Designing a nanobody against a STAS domain-containing protein

The site on this STAS domain-containing protein from a Nitrospinota bacterium posed a problem of mixed chemistry. Its helices and loops set acidic side chains beside methionines and aromatic rings, so a binder had to cover greasy surface without stranding charges away from water. All structures and binding effects described here came from computation, not measurement.

Target sequence: MRIEIKKTGNVTVVELFGNIKTSDDYGLFKDTVDEMLKTGAINIILNCKEVHFINSSGLGRLILASKRVKENGGALKVTNLSDELMELFTFTMLDTKIQIYETEEEALKSFE

Starting nanobody: EVQLVESGGGLVQAGGSLRLSCVASGITGSLKFMAWYRQPPGNERDWVATIGRSTIFYADSVKGRFTVSRDNAKNTLYLQMNSLEPEDTATYYCWDPRRSIWGQGTLVTVSS

Residues were numbered sequentially along each chain, not by an antibody scheme. Each trial was compared with the parent sequence, the best design up to that point. The starting nanobody could not be placed reliably on the target.

Trial 1 put phenylalanine in place of Pro97 in the binder's CDR3, and predicted affinity decreased. Neither version had a dependable position on the target, so no contacts could explain the difference.

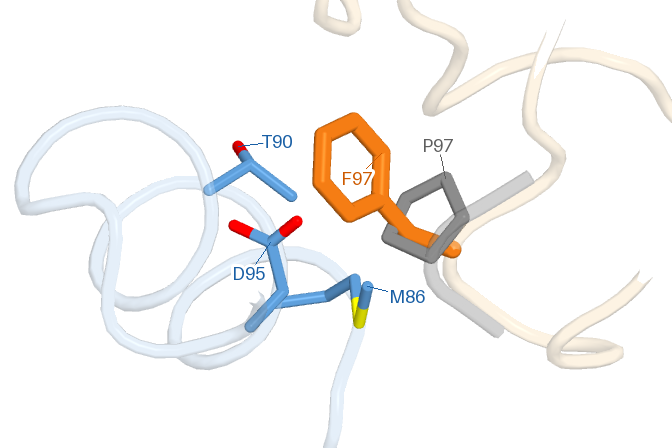
Phenylalanine in place of Pro97 near target Met86, Thr90 and Asp95, with the old side chain gray, the new one orange and target residues blue. The close-ups each come from a single predicted structure, whose polar contacts are dashed; the text follows the consensus of the predictions, so the two can differ.

With lysine in place of Gly52 in CDR2, trial 2 was predicted to bind worse. This introduced a long, charged side chain, but the complex stayed too uncertain to interpret.

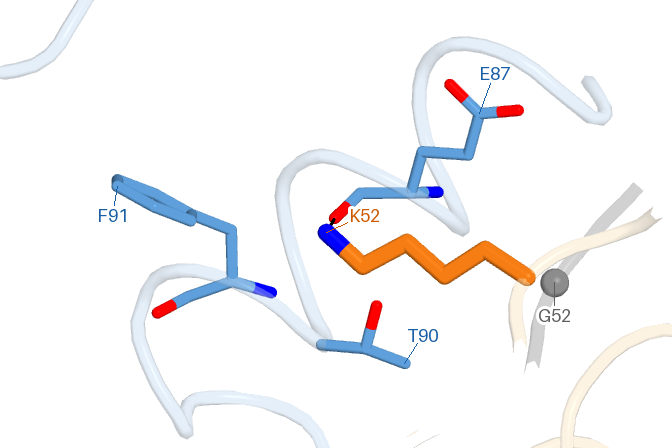
Lysine in place of Gly52, near target Glu87, Thr90 and Phe91.

Trial 3, tyrosine in place of Phe33 in CDR1, was expected to reduce affinity. The binding arrangement remained unresolved, leaving the added hydroxyl's role unclear.

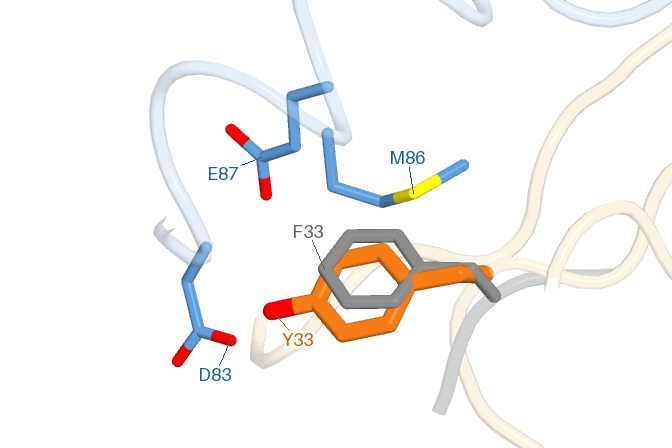
Tyrosine in place of Phe33, near target Asp83, Met86 and Glu87.

In trial 4, isoleucine in place of Pro97 increased predicted affinity and was carried forward. The nanobody now had a credible position, with Ile97 resting against target Met86 and Asp95. A branched aliphatic group plausibly suited the methionine surface better than either proline's constrained ring or phenylalanine's larger one.

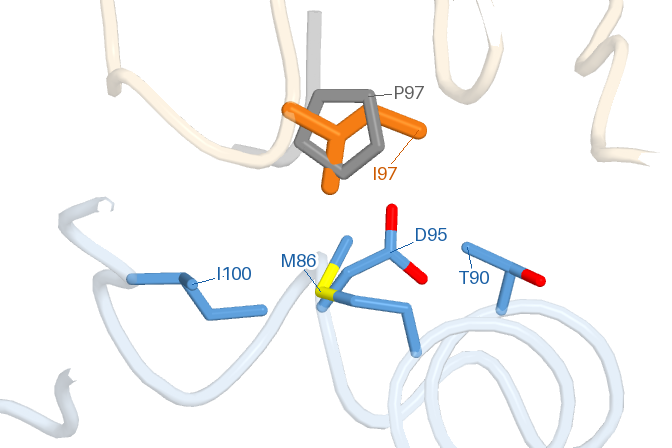
Isoleucine in place of Pro97, with target Met86, Thr90, Asp95 and Ile100.

Trial 5 combined alanine in place of Gly52 with alanine in place of Ser100 in CDR3, and predicted affinity was essentially unchanged. Ala52 grazed target Thr90 as well as Glu87. Binder Arg53 gained a salt bridge to Glu87, while hydrogen bonds to that residue from the Arg53 backbone and binder Ser54 disappeared. Ala100 still lay against target Tyr101 but lacked serine's hydrogen bond to the backbone of target Ile100. Gains and losses may have cancelled, and the pair was not kept.

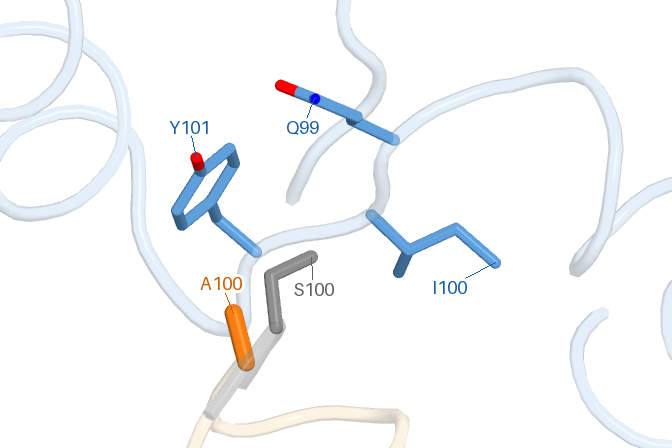
Alanine in place of Ser100, with target Gln99, Ile100 and Tyr101.

Trial 6 placed leucine in place of Phe33, and the modelled interface deteriorated sharply. The phenyl ring had lain across target Asp83, Met86 and Glu87, whereas the leucine variant had no reliable placement. Hydrophobicity alone seemed insufficient without the broad, flat ring.

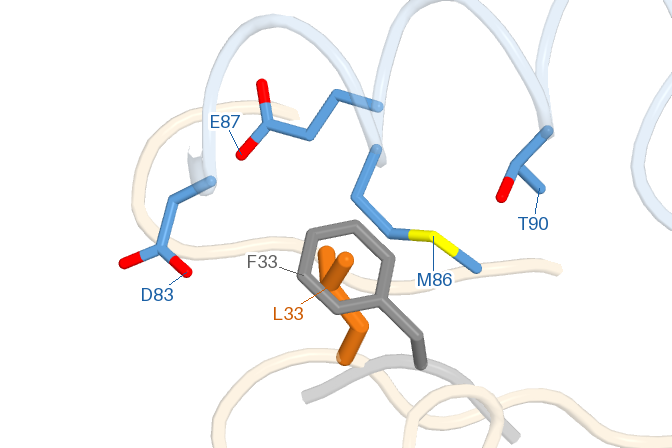
Leucine in place of Phe33, with target Asp83, Met86, Glu87 and Thr90.

Trial 7 tested tyrosine in place of Phe33 on the Ile97 parent sequence, and predicted affinity fell. Tyr33 contacted target Met86, Glu87 and Thr90 and hydrogen-bonded to Glu87 and the Asp83 backbone. However, binder Ile97 lost Met86, and salt bridges from binder Arg53 to target Glu84 and binder Arg99 to target Glu102 broke. Accommodating the hydroxyl probably cost more than its bonds returned.

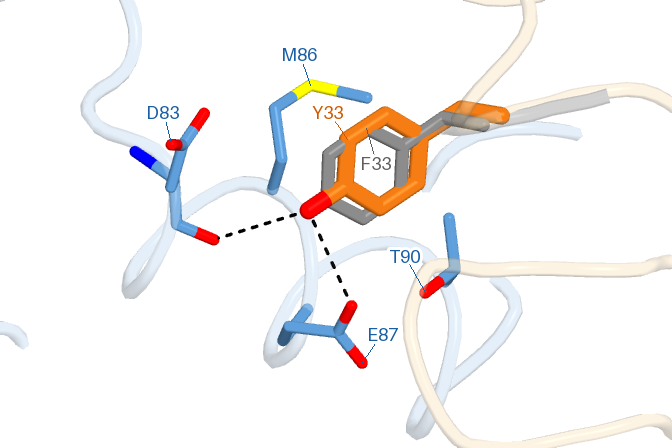
Tyrosine in place of Phe33, with target Asp83, Met86, Glu87 and Thr90.

With tyrosine in place of Phe33 and proline in place of Phe57 in CDR2, trial 8 was predicted to bind much worse. Phe57 had leaned on target Phe91, and the variant could not be positioned with confidence. Proline may have distorted the backbone, compounding the tyrosine penalty, but it was not tested alone.

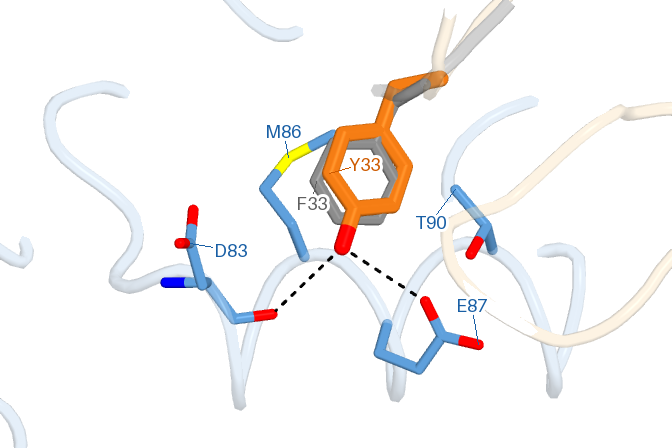
Tyrosine in place of Phe33, with target Asp83, Met86, Glu87 and Thr90.

Trial 9 paired threonine in place of Ser54 in CDR2 with glycine in place of Ser100, and predicted affinity dropped steeply. The serines had hydrogen-bonded to target Glu87 and the target Ile100 backbone, respectively. No trustworthy complex remained, and crowding by threonine could not be separated from loosening by glycine.

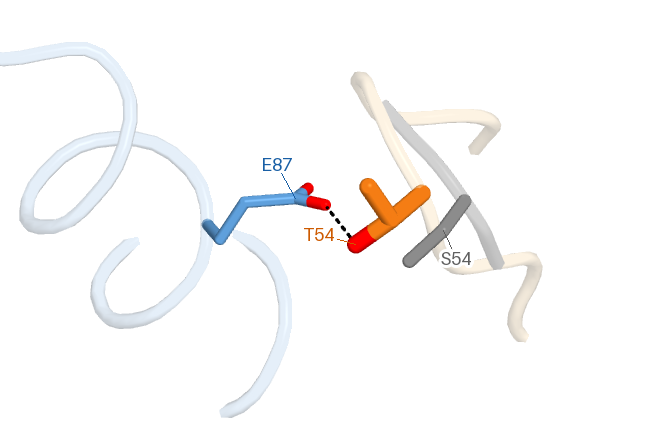
Threonine in place of Ser54, with target Glu87.

Lysine in place of Phe33 and tyrosine in place of Arg99 in CDR3, in trial 10, were expected to reduce affinity greatly. They removed the ring covering target Met86 and the charge paired with target Glu102, and the binder's placement became uncertain. Either loss could have been responsible.

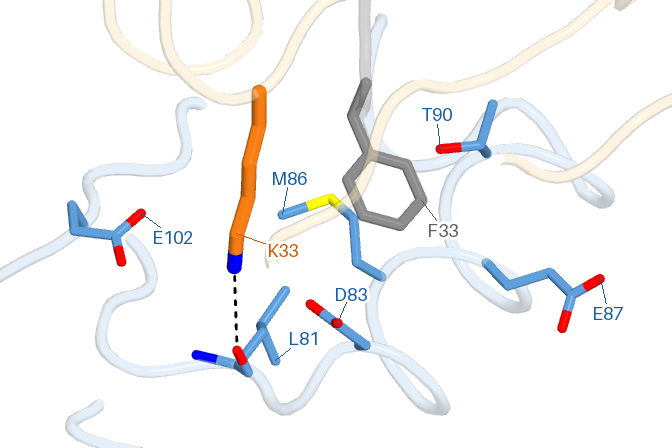
Lysine in place of Phe33, with target Leu81, Asp83, Met86, Glu87, Thr90 and Glu102.

Trial 11 used alanine in place of Gly52 alone, and the modelled interface improved. The methyl group extended a light contact with target Glu87 to Thr90 and Phe91. Binder Arg53 again gained its Glu87 salt bridge as the Arg53 and Ser54 hydrogen bonds were lost. Binder Arg99 settled against target Glu102, and binder Ser100 added a backbone-to-backbone bond with target Ile100. Ala52 joined the parent sequence, and the comparison suggested that removing Ser100's hydroxyl had masked its benefit in trial 5.

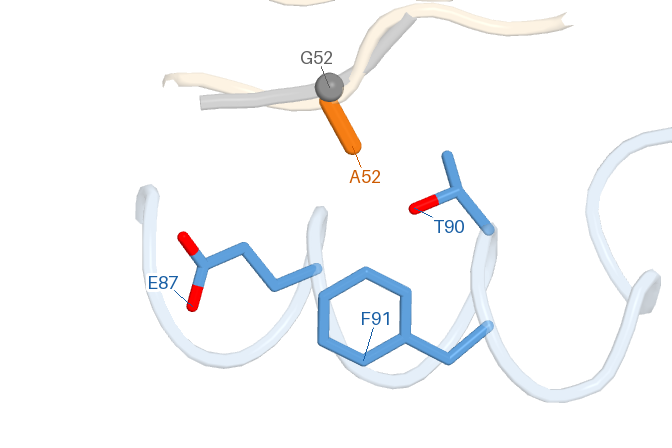
Alanine in place of Gly52, with target Glu87, Thr90 and Phe91.

In trial 12, lysine in place of Ile97 together with tyrosine in place of Arg99 caused a large decrease in predicted affinity. Ile97 had covered target Met86, Thr90 and Asp95, while Arg99 had formed salt bridges with target Glu102 and Glu106. The variant lacked a credible arrangement. The Tyr99 shared with trial 10 was a suspect, although burying a lysine could also have been costly.

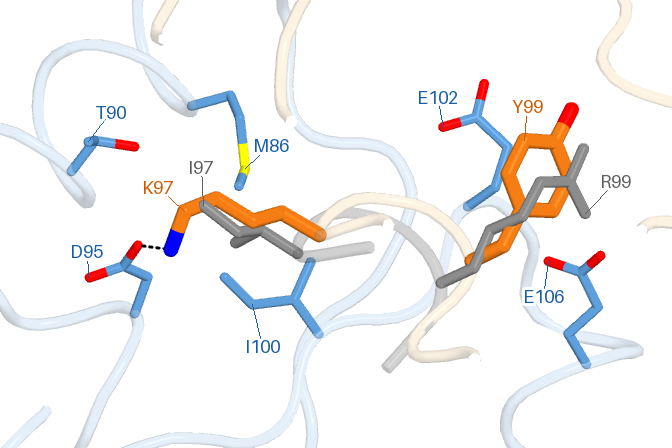
Lysine in place of Ile97 and tyrosine in place of Arg99, with target Met86, Thr90, Asp95, Ile100, Glu102 and Glu106.

Trial 13, leucine in place of Ser100, was predicted to bind far worse. Serine had fitted against target Tyr101 while bonding to the target Ile100 backbone, and with leucine the complex was no longer well defined. Its bulk and missing hydroxyl probably both suited this spot poorly.

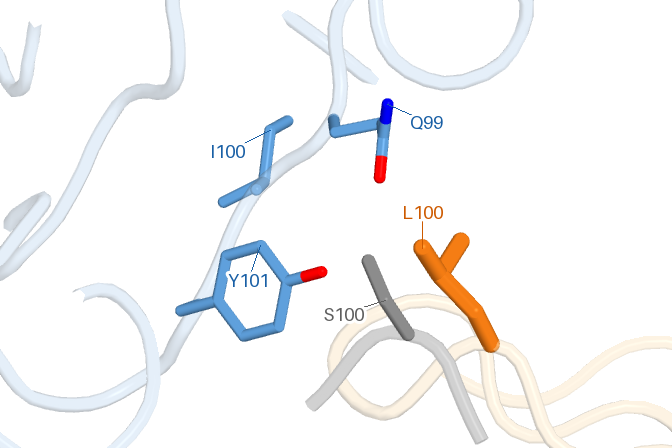
Leucine in place of Ser100, with target Gln99, Ile100 and Tyr101.

Trial 14 introduced serine in place of Ala52 and lysine in place of Phe57, and predicted affinity increased greatly. Ser52 hydrogen-bonded to target Glu87, which alanine had only brushed. Lys57 exchanged phenylalanine's contacts with target Thr90 and Phe91 for a hydrogen bond to the Phe91 backbone. Binder Thr50 met Thr90, and the backbones of binder Arg53 and Ser54 bonded to Glu87, although Ser100 lost its backbone-to-backbone bond. Supplying donors to these target oxygens may explain the gain, but neither replacement was isolated. Both were carried forward.

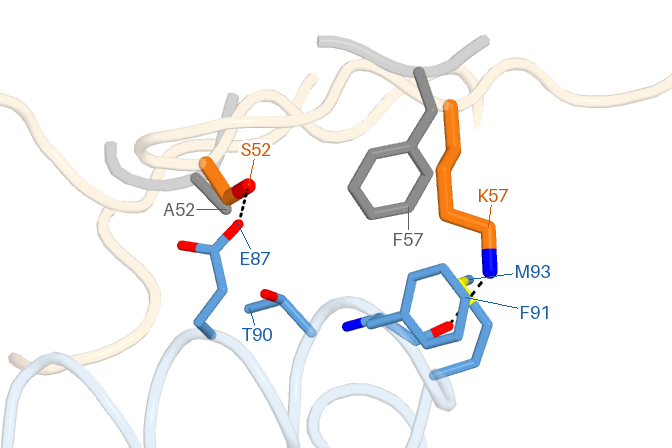
Lysine in place of Phe57 and serine in place of Ala52, with target Glu87, Thr90, Phe91 and Met93.

With tyrosine in place of Thr55 in CDR2 and lysine in place of Arg99, trial 15 left predicted affinity about level. Threonine had only skimmed target Glu87 and Phe91, whereas Tyr55 lay against and hydrogen-bonded to both, as well as Thr90. Lys99 preserved the salt bridge to target Glu102 but not arginine's close fit against it, and binder Ser100 lost its bond to target Ile100. The parent sequence was retained.

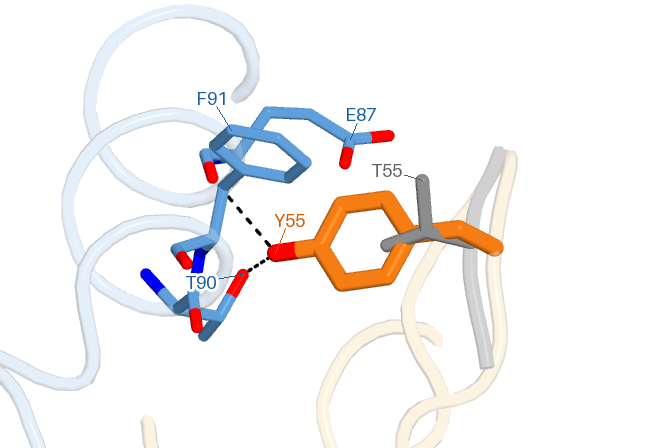
Tyrosine in place of Thr55, with target Glu87, Thr90 and Phe91.

Trial 16 tested tyrosine in place of Thr55 alone, and the design was predicted to bind about as well as the parent sequence, which stayed unchanged. Tyr55 made the same new contacts, and they did not explain the absence of a gain. The matching outcomes suggested that lysine had been tolerated at binder position 99.

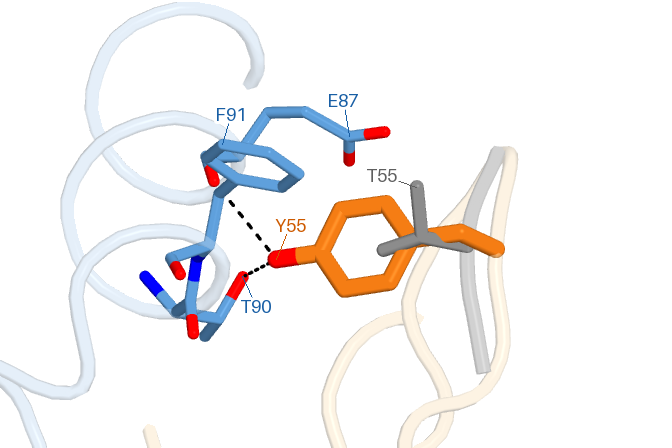
Tyrosine in place of Thr55, with target Glu87, Thr90 and Phe91.

In trial 17, glutamine in place of Ser100 made the modelled interface deteriorate severely. Gln100 kept a hydrogen bond to the target Ile100 backbone and lay against Ile100 and Tyr101. Yet binder Arg99 lost its contact and salt bridge with target Glu102, and binder Ile97 lost Thr90. The longer side chain probably displaced its CDR3 neighbours.

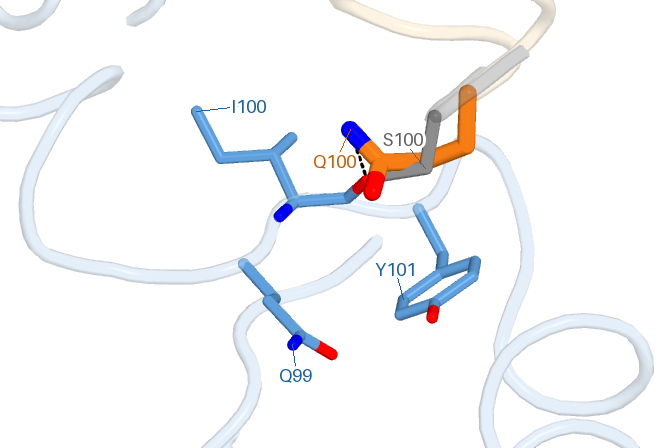
Glutamine in place of Ser100, with target Gln99, Ile100 and Tyr101.

The best design was that of trial 14, carrying Ser52, Lys57 and Ile97. It had a confidently modelled interface and was predicted to bind far better than the starting nanobody.

Final nanobody: EVQLVESGGGLVQAGGSLRLSCVASGITGSLKFMAWYRQPPGNERDWVATISRSTIKYADSVKGRFTVSRDNAKNTLYLQMNSLEPEDTATYYCWDIRRSIWGQGTLVTVSS

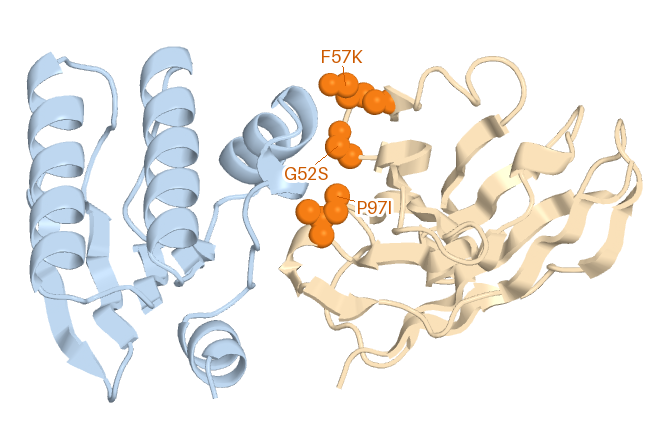
The final complex, with the target pale blue, the binder pale orange and side chains that differ from the start as orange spheres.

The predictions favored a nonpolar core over target Met86, with phenylalanine at binder position 33 and isoleucine at 97, while framework Trp47 covered target Met93. Around this core they favored polar partners for the target's oxygens: binder Ser52, Arg53 and Ser54 at Glu87, Lys57 at the Phe91 backbone, and Lys32 and Arg98 at Asp83. Binder position 99 appeared to need a positive charge facing target Glu102, and position 100 a small hydroxyl-bearing side chain beside the target Ile100 backbone.

They disfavored leucine or tyrosine at binder position 33, phenylalanine at 97, lysine at 52 in the starting sequence, and longer side chains at 100. Extra contacts alone did not raise predicted affinity, and variants that gained them while disrupting neighbouring salt bridges were predicted to bind worse.